Engineer: The target is a helix-turn-helix transcriptional regulator from Bacillota: MKISYHRLLKLMIDKNMKKKDLQALTGLSASSIAKLSRDEMISMDALIKICAVFGVQFSDVVEIVYENADDTGQ

The starting binder is a nanobody, numbered sequentially along its chain: QVQLVESGGGLVQPGGSLRLSCAASGFTGIITAVAWFRQAPGKEREGVSWLFTIIDLTTYVDSVKDRFTISRHNANNTVYLQMNMLKPEDTAIYYCAALERKTVGGITTLTLYWGQGTQVTVSS

Here is the predicted structure of the unmutated complex.
């Protein structure tokens, strides 16, 4: 099972927000910010802060990537 | 016109306390976060404390944890930073910042506003 922050990265592009801006606004560690680019697990507390910045829900930031190759994807 | 005005800075001895205020006006959207940053001479600006207003969550950088408290008073639209047990290394210009979320025509905009700063000096 994998996760993806593709939706978060799109939100950041749409808002002209860089990783250092997100770090400043959330107070997250540099390590946590780096994990977003690597699609690695971050704490629920970190996710909550990110969601609070954008005013969105968890599903707007992170999604589960199912490894079964069904025909649901592109 | 959006304005953030800091006050409450000054000179204080080590171990002392100060309360900074950040008065906000002119916002038409929702303030989703308020934060305090500081910049010491010769250093980069660093985050100190955050208030995520929608979920009422506060967080702090480790160096000020248990000494500083961020709070918001909705009636006068003011955010406070209570600073206790002050140390010489807390000497800096303190800035408040507020993040406004505004949705117009289905488009959501996030704008970060800054105050002009207030000096805090901790010295014997």
């Amino acid at each position: 099972m994998k996760i993806s922050y593709h939706r978060l990265l799109k939100l950041m592009i749409d808002k002209n927000m860089k990783k250092k801006d997100l770090q400043a606004l959330t107070g997250l560690s540099a390590s946590s910010i780096a994990k977003l680019s690597r699609d690695e697990m971050i704490s629920m507390d970190a996710l909550i802060k990110i969601c609070a910045v954008f005013g969105v829900q968890f599903s707007d930031v992170v999604e589960i990537v199912y490894e079964n190759a069904d025909d649901t994807g592109q | 016109q959006v304005q953030l005005v800091e006050s409450g800075g000054g000179l204080v001895q080590p171990g002392g306390s100060l309360r900074l205020s950040c008065a906000a006006s002119g916002f038409t959207g929702i303030i989703t976060a308020v934060a305090w940053f500081r910049q010491a001479p010769g250093k980069e600006r660093e985050g100190v404390s955050w208030l995520f207003t929608i979920i009422d969550l506060t967080t702090y950088v480790d160096s000020v944890k248990d000494r500083f408290t961020i709070s918001r008073h909705n009636a006068n639209n003011t955010v406070y930073l209570q600073m206790n047990m002050l140390k010489p290394e807390d000497t800096a210009i303190y800035y408040c910042a507020a993040l406004e979320r505004k949705t117009v025509g289905g488009i959501t905009t996030l704008t970060l506003y800054w105050g002009q700063g207030t000096q805090v000096t901790v010295s014997s």

Analyst: All the structures and binding effects we discuss are computed predictions, not measurements.

Engineer: In the binder's CDR2, Phe52 rests against target Thr26, Lys49 and Ala52, and Leu57 against that same lysine. If we make F52P/L57A, do we lose affinity?

Analyst: Yes, predicted affinity falls, so the starting design remains the incumbent, our best so far. The variant has no reliable pose. Both substitutions remove hydrophobic surface, and proline may also distort the loop, but their effects can't be separated.

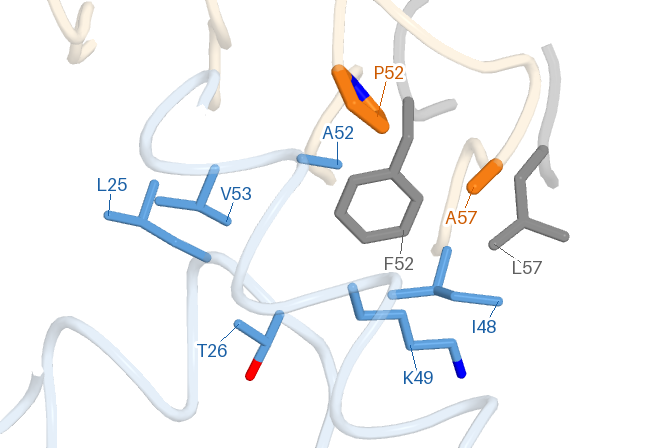
F52P/L57A near target Thr26, Lys49 and Ala52, with old side chains gray, new ones orange and target residues blue. Dashes in these pictures mark polar contacts in a single prediction; only those that persist from model to model count as bonds in the text.

Engineer: Binder Thr109, in CDR3, only grazes target Lys15. What happens to binding if we go with T109S?

Analyst: Nothing really; predicted binding is roughly unchanged, and the incumbent stays. Serine grazes the lysine too, suggesting that threonine's methyl group contributes little.

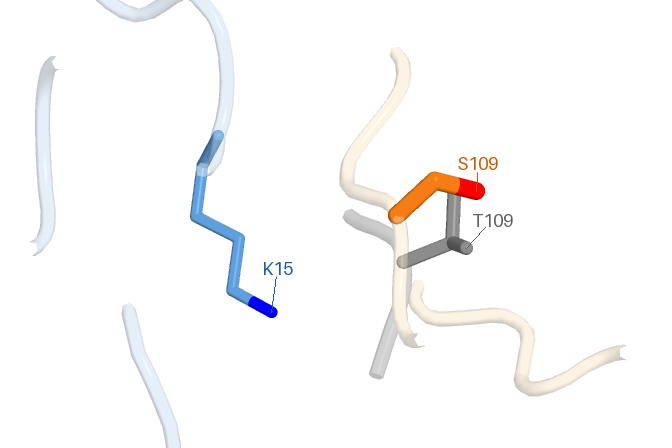
T109S beside target Lys15.

Engineer: Binder Trp50, in CDR2, hydrogen-bonds to the backbone of target Ala24 and lies against Thr26 and Gly27. Suppose someone swaps in W50F. Is that an upgrade?

Analyst: No, a predicted downgrade, with no dependable pose. Phenylalanine has a smaller ring system and no side-chain hydrogen-bond donor, and either difference could matter.

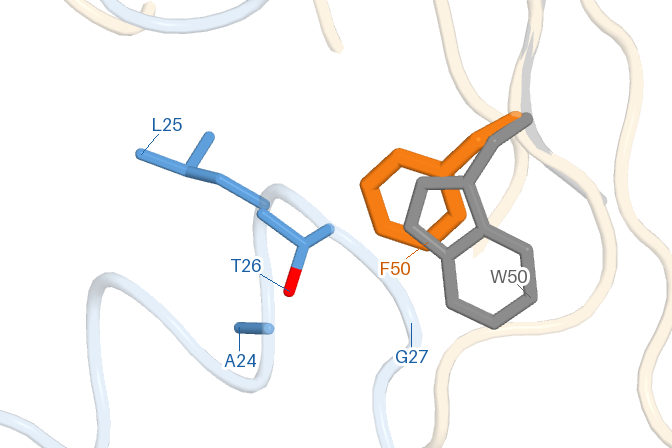
W50F laid onto the earlier design's pose, with target Ala24, Leu25, Thr26 and Gly27.

Engineer: Binder Ala33, in CDR1, has no steady target contact, while Thr108, in CDR3, hydrogen-bonds through its backbone to target Lys15. Give me a call on A33L/T108G: keep, cut, or indifferent?

Analyst: Keep; predicted binding improves greatly, and this becomes the incumbent. Leu33 reaches target Leu25, and Gly108 retains the backbone bond, which needs no side chain. Binder Glu44 also gains a salt bridge to target Lys20. Leucine plausibly fills a hydrophobic gap, though neither substitution can take the credit alone.

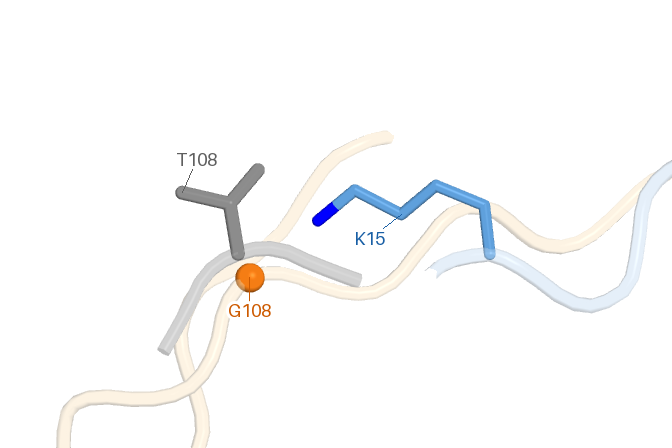
T108G beside target Lys15.

Engineer: Binder Leu57 touches target Lys49, and Leu110, in CDR3, sits against target Lys15 and Phe54. Is L57K/L110Q neutral for binding?

Analyst: No, it's predicted to be highly detrimental. Lys57 keeps its contact and adds a salt bridge to target Asp45. Gln110 hydrogen-bonds to the backbone of target Ala52 and Val53 and touches Phe54 and Gly55. However, binder Phe52 loses target Ala52, binder Ile55 shifts from that alanine to target Ile48, and binder Thr59 stops packing against target Lys49. The new polar bonds probably don't repay the lost packing and the cost of shedding water.

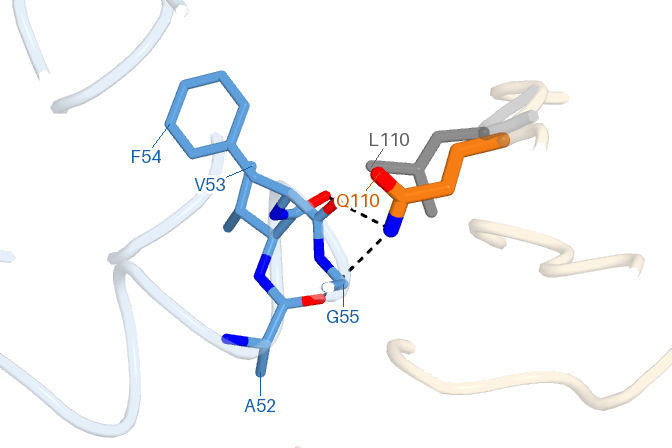
L110Q with target Ala52, Val53, Phe54 and Gly55, the old binder laid onto the new pose.

Engineer: Binder Phe52 covers target Thr26, Lys49 and Ala52, and its CDR2 neighbor Ile55 also meets that alanine. Does F52L/I55V bind more tightly or more loosely than the incumbent?

Analyst: Far more loosely, by prediction, and no trustworthy pose emerges. Losing the broad aromatic face is a plausible cause, although both side chains shrink together.

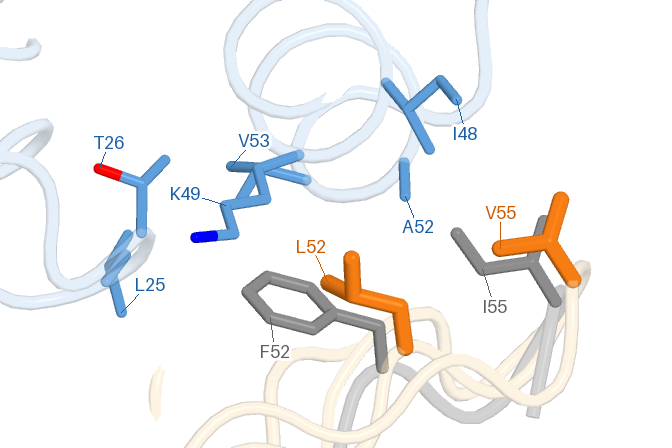
F52L/I55V near target Thr26, Ile48, Lys49 and Ala52.

Engineer: Binder Ile55 contacts target Ala52, and Arg101, in CDR3, now only brushes target Phe54 and Gly55. If we make I55V/R101M, do we lose affinity?

Analyst: No, we're predicted to gain it, and both substitutions enter the incumbent. Val55 meets target Ile48 as well as Ala52, Met101 stays as peripheral as the arginine, and binder Glu44 loses its salt bridge. Valine may fit this helix better, though removing the arginine could also help. This also points toward F52L as the trouble in the previous variant.

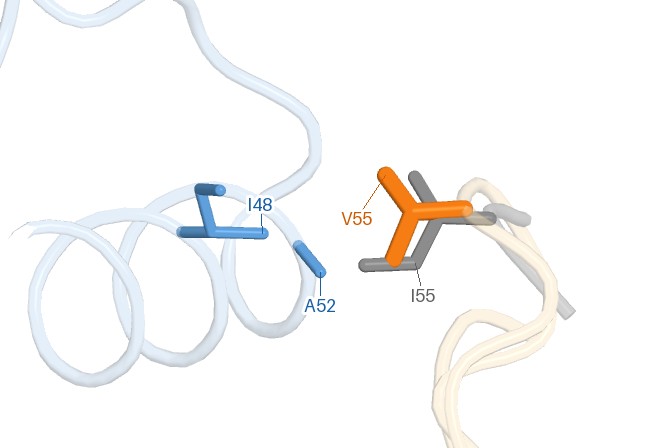
I55V beside target Ile48 and Ala52.

Engineer: Binder Trp50 still bonds to target Ala24 and covers Thr26 and Gly27, while binder Val55 meets target Ile48 and Ala52. What happens with W50Y/V55I?

Analyst: Modelled binding gets much weaker. Tyr50 keeps those contacts, hydrogen bond included, and adds target Leu25, whereas Ile55 loses target Ile48. That loss may contribute, as may the smaller ring, but the contacts hardly explain so large a drop.

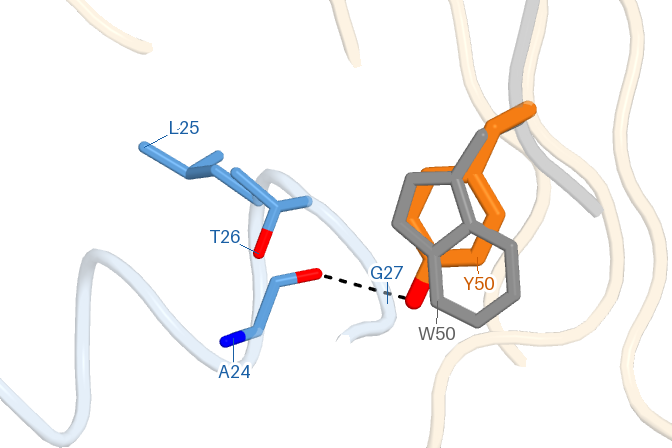
W50Y with target Ala24, Leu25, Thr26 and Gly27.

Engineer: Binder Ile54, in CDR2, skims target Ala52 and Gly55, and binder Met101 skims target Phe54 and Gly55. Would swapping in I54Y/M101T be an upgrade?

Analyst: No, a large predicted downgrade. Tyr54 finds no stable contact, Thr101 just brushes target Val53, and binder Val55 loses target Ala52. These edge positions may influence how neighboring residues sit.

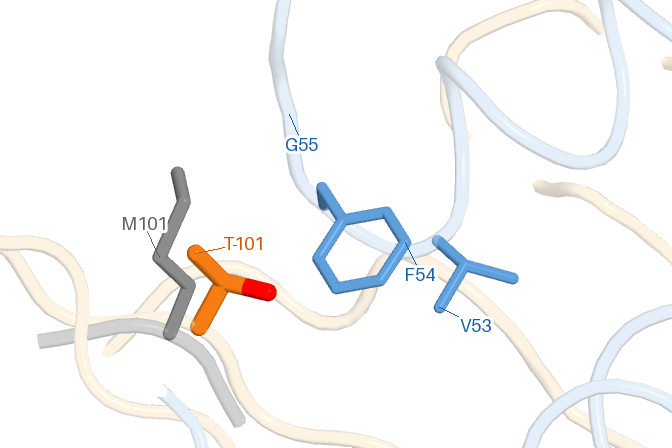
M101T near target Val53, Phe54 and Gly55.

Engineer: Binder Thr32, in CDR1, hydrogen-bonds to the backbone of target Val53. Your call on T32I: keep, cut, or indifferent?

Analyst: Cut; computed binding worsens sharply. Ile32 leans on that valine but has no hydroxyl to bond with it. Binder Val55 loses target Ala52, although binder Glu44 regains its salt bridge. Hydrophobic contact seems a poor replacement for this hydrogen bond.

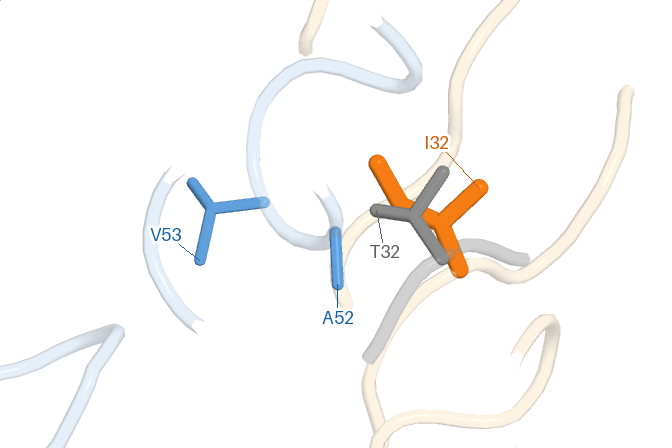
T32I beside target Ala52 and Val53.

Engineer: Binder Leu99, in CDR3, rests on target Val53. Is L99I a neutral change?

Analyst: No, it's predicted to be detrimental. Ile99 contacts target Leu25 instead. The two side chains are the same size, so branching closer to the backbone probably fits less well.

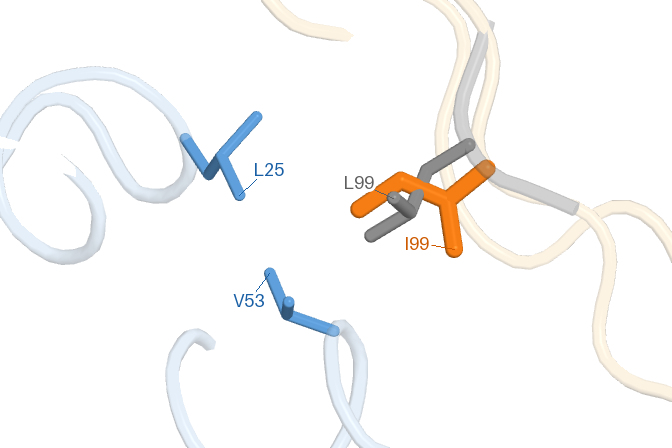
L99I with target Leu25 and Val53.

Engineer: W50H/V55Y replaces the binder's tryptophan on target Ala24, Thr26 and Gly27, and its valine on target Ile48 and Ala52. Is binding tighter or looser than the incumbent's?

Analyst: Much looser in the prediction, with no credible pose. Histidine covers less surface than tryptophan, and tyrosine may crowd the helix; either could be responsible.

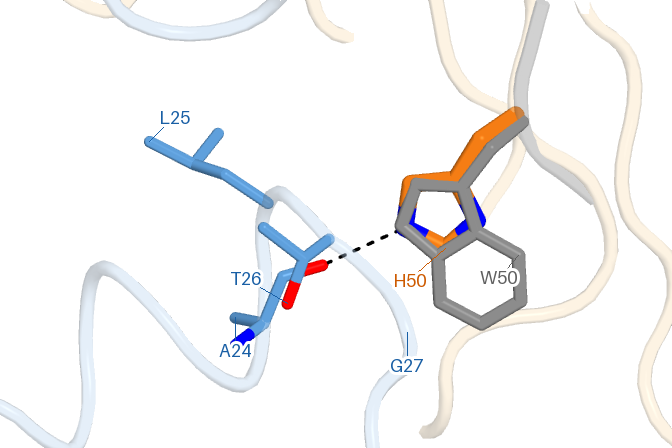
W50H near target Ala24, Leu25, Thr26 and Gly27.

Engineer: Binder Leu57 lies along target Lys49. If we make L57F, do we lose affinity?

Analyst: Yes, expected affinity falls. Phe57 touches the same lysine, so the contacts don't explain it. A rigid ring may simply match the lysine's hydrocarbon stem less well.

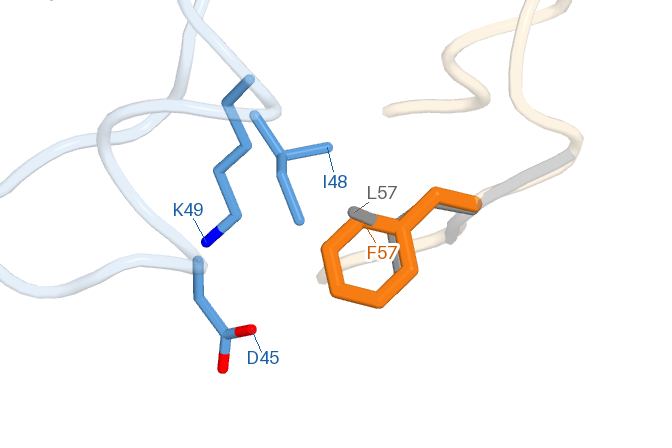
L57F with target Asp45, Ile48 and Lys49.

Engineer: Back to binder Thr32 and its bond to the backbone of target Val53. What happens if we go with T32P?

Analyst: Predicted binding gets weaker. Pro32 makes only glancing contact with target Ala52 and Val53. Like isoleucine, it loses the hydrogen bond, which strengthens the inference that the hydroxyl matters.

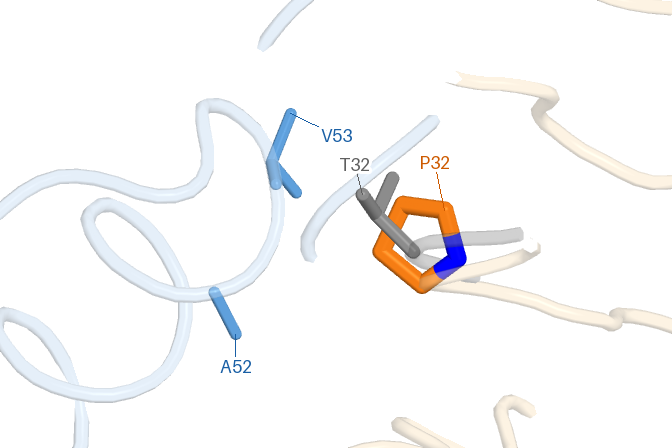
T32P beside target Ala52 and Val53.

Engineer: Binder Phe52 now spans target Thr26, Lys49, Ala52 and Val53, and binder Gly108 bonds through its backbone to target Lys15. Suppose we swap in F52V/G108D. An upgrade?

Analyst: No, a steep predicted downgrade, and the variant can't be placed with confidence. Valine is probably too short to span that patch, though aspartate could also strain the CDR3 loop.

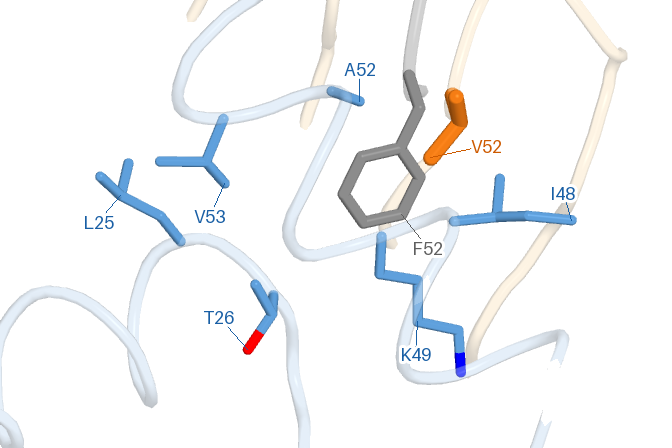
F52V near target Thr26, Lys49, Ala52 and Val53.

Engineer: F52Y alone adds a hydroxyl to the binder ring on that same patch. Keep, cut, or indifferent?

Analyst: Cut; modelled binding worsens. Tyr52 hydrogen-bonds to the backbone of target Leu25 and Thr26 and keeps Lys49 and Ala52, but no longer packs against Thr26 or Val53. Binder Thr32 loses its hydrogen bond, binder Val55 loses target Ala52, and binder Trp50 trades target Thr26 for Leu25. Accommodating the hydroxyl appears to unsettle the surrounding interface.

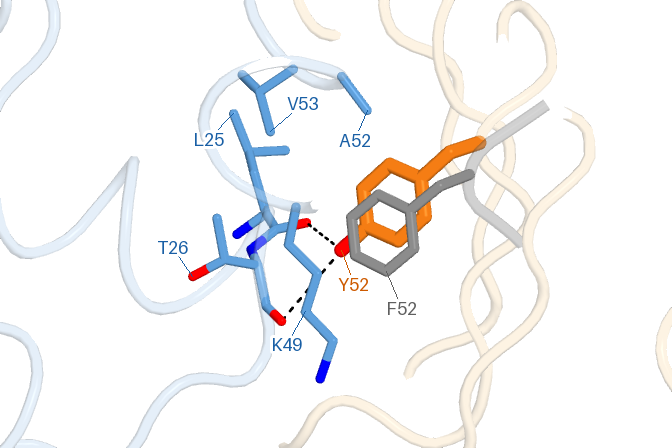
F52Y with target Leu25, Thr26, Lys49, Ala52 and Val53.

Engineer: Binder Phe52 covers that patch and shares target Val53 with binder Leu99. Is F52R/L99F neutral?

Analyst: No, it's computed to be severely detrimental, with no reliable pose. Arginine would bring positive charge onto a largely nonpolar surface beside target Lys49, and Phe99 may be too bulky. Either could account for it.

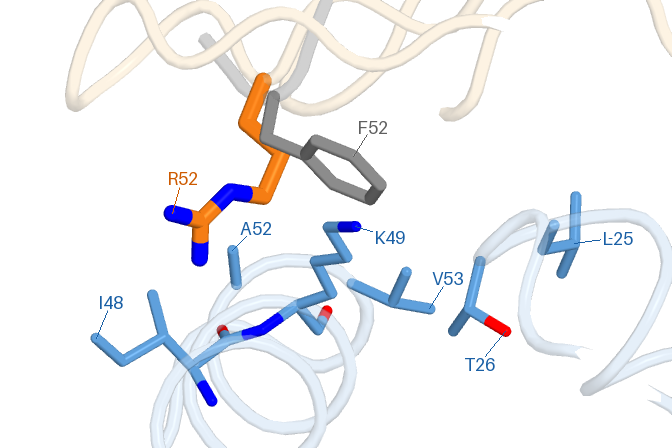
F52R laid onto the earlier design's pose, near target Thr26, Lys49, Ala52 and Val53.

Engineer: Binder Ile54 only skims target Ala52 and Gly55. Does I54L bind more tightly or more loosely than the incumbent?

Analyst: More tightly, by prediction, so it becomes the incumbent. Leu54 skims the same residues, and binder Leu99 loses its packing against target Val53, so the contacts don't account for the gain. Leucine may suit the loop's shape better.

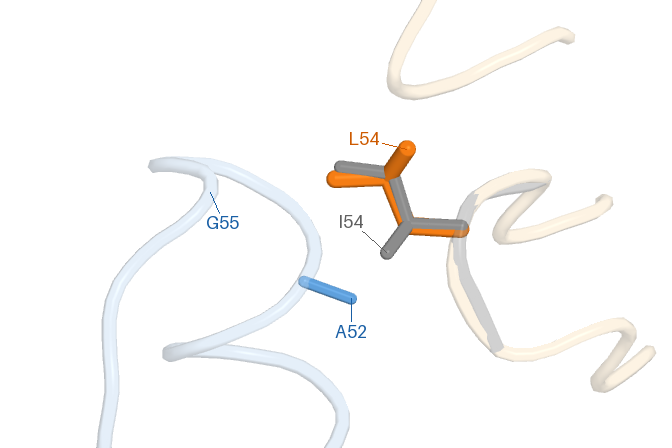
I54L beside target Ala52 and Gly55.

Engineer: Binder Leu33 meets target Leu25, and binder Phe52 still spans target Thr26, Lys49, Ala52 and Val53. If we make L33V/F52H, do we lose affinity?

Analyst: Yes, predicted affinity falls steeply. Val33 touches target Val53 instead of Leu25. His52 bonds to the backbone of target Thr26 and keeps contact with it and Lys49, but gives up Ala52 and Val53. Binder Leu57 and Thr59 stop packing against that lysine, while binder Trp50 gains target Leu25 and binder Thr59 gains target Gly27. The smaller side chains probably let the binder shift away from the helix bearing the lysine.

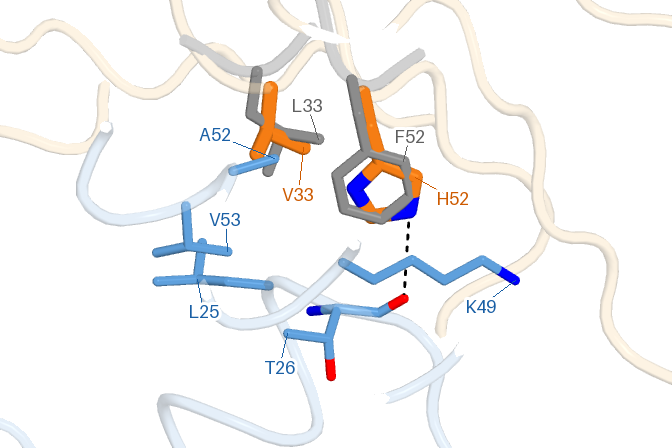
L33V/F52H with target Leu25, Thr26, Lys49, Ala52 and Val53.

Engineer: Which design comes out best overall?

Analyst: The incumbent carrying A33L/I54L/I55V/R101M/T108G, which is predicted to bind far better than the start and has a confidently modelled interface. Its sequence is: QVQLVESGGGLVQPGGSLRLSCAASGFTGIITLVAWFRQAPGKEREGVSWLFTLVDLTTYVDSVKDRFTISRHNANNTVYLQMNMLKPEDTAIYYCAALEMKTVGGIGTLTLYWGQGTQVTVSS

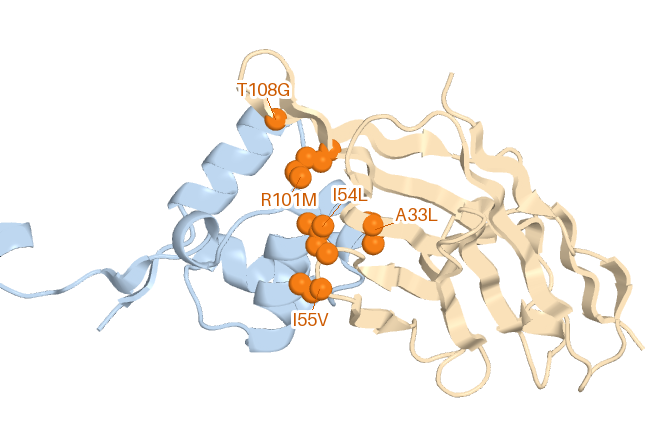
The whole final complex, with the target pale blue, the binder pale orange and side chains that differ from the start as orange spheres.

Engineer: What does this target want from a binder?

Analyst: The predictions favor a closely fitted hydrophobic surface built around two binder aromatics. Phe52 spans target Thr26, Lys49, Ala52 and Val53, while Trp50 covers target Thr26 and Gly27 and bonds to the backbone of Ala24. Every variant that replaces either one fares worse.

Around them, the predictions favor aliphatic binder residues: Leu33 on target Leu25, Val55 on target Ile48 and Ala52, Leu57 on target Lys49, and Leu110 on target Phe54. Of these, only position 57 is changed alone. Leucine also beats isoleucine at binder positions 54 and 99. Binder Phe37 and Leu112 add packing against target Ala24 and Leu25 respectively, but are never varied.

The favored polar anchors are binder Thr32 to the backbone of target Val53, binder Thr59 to target Lys49, and the backbone of binder Gly108 to target Lys15, with direct support only for Thr32. The predictions argue against removing that hydroxyl, putting phenylalanine at binder position 57, shrinking the central aromatics, or trading snug packing for extra hydrogen bonds and salt bridges.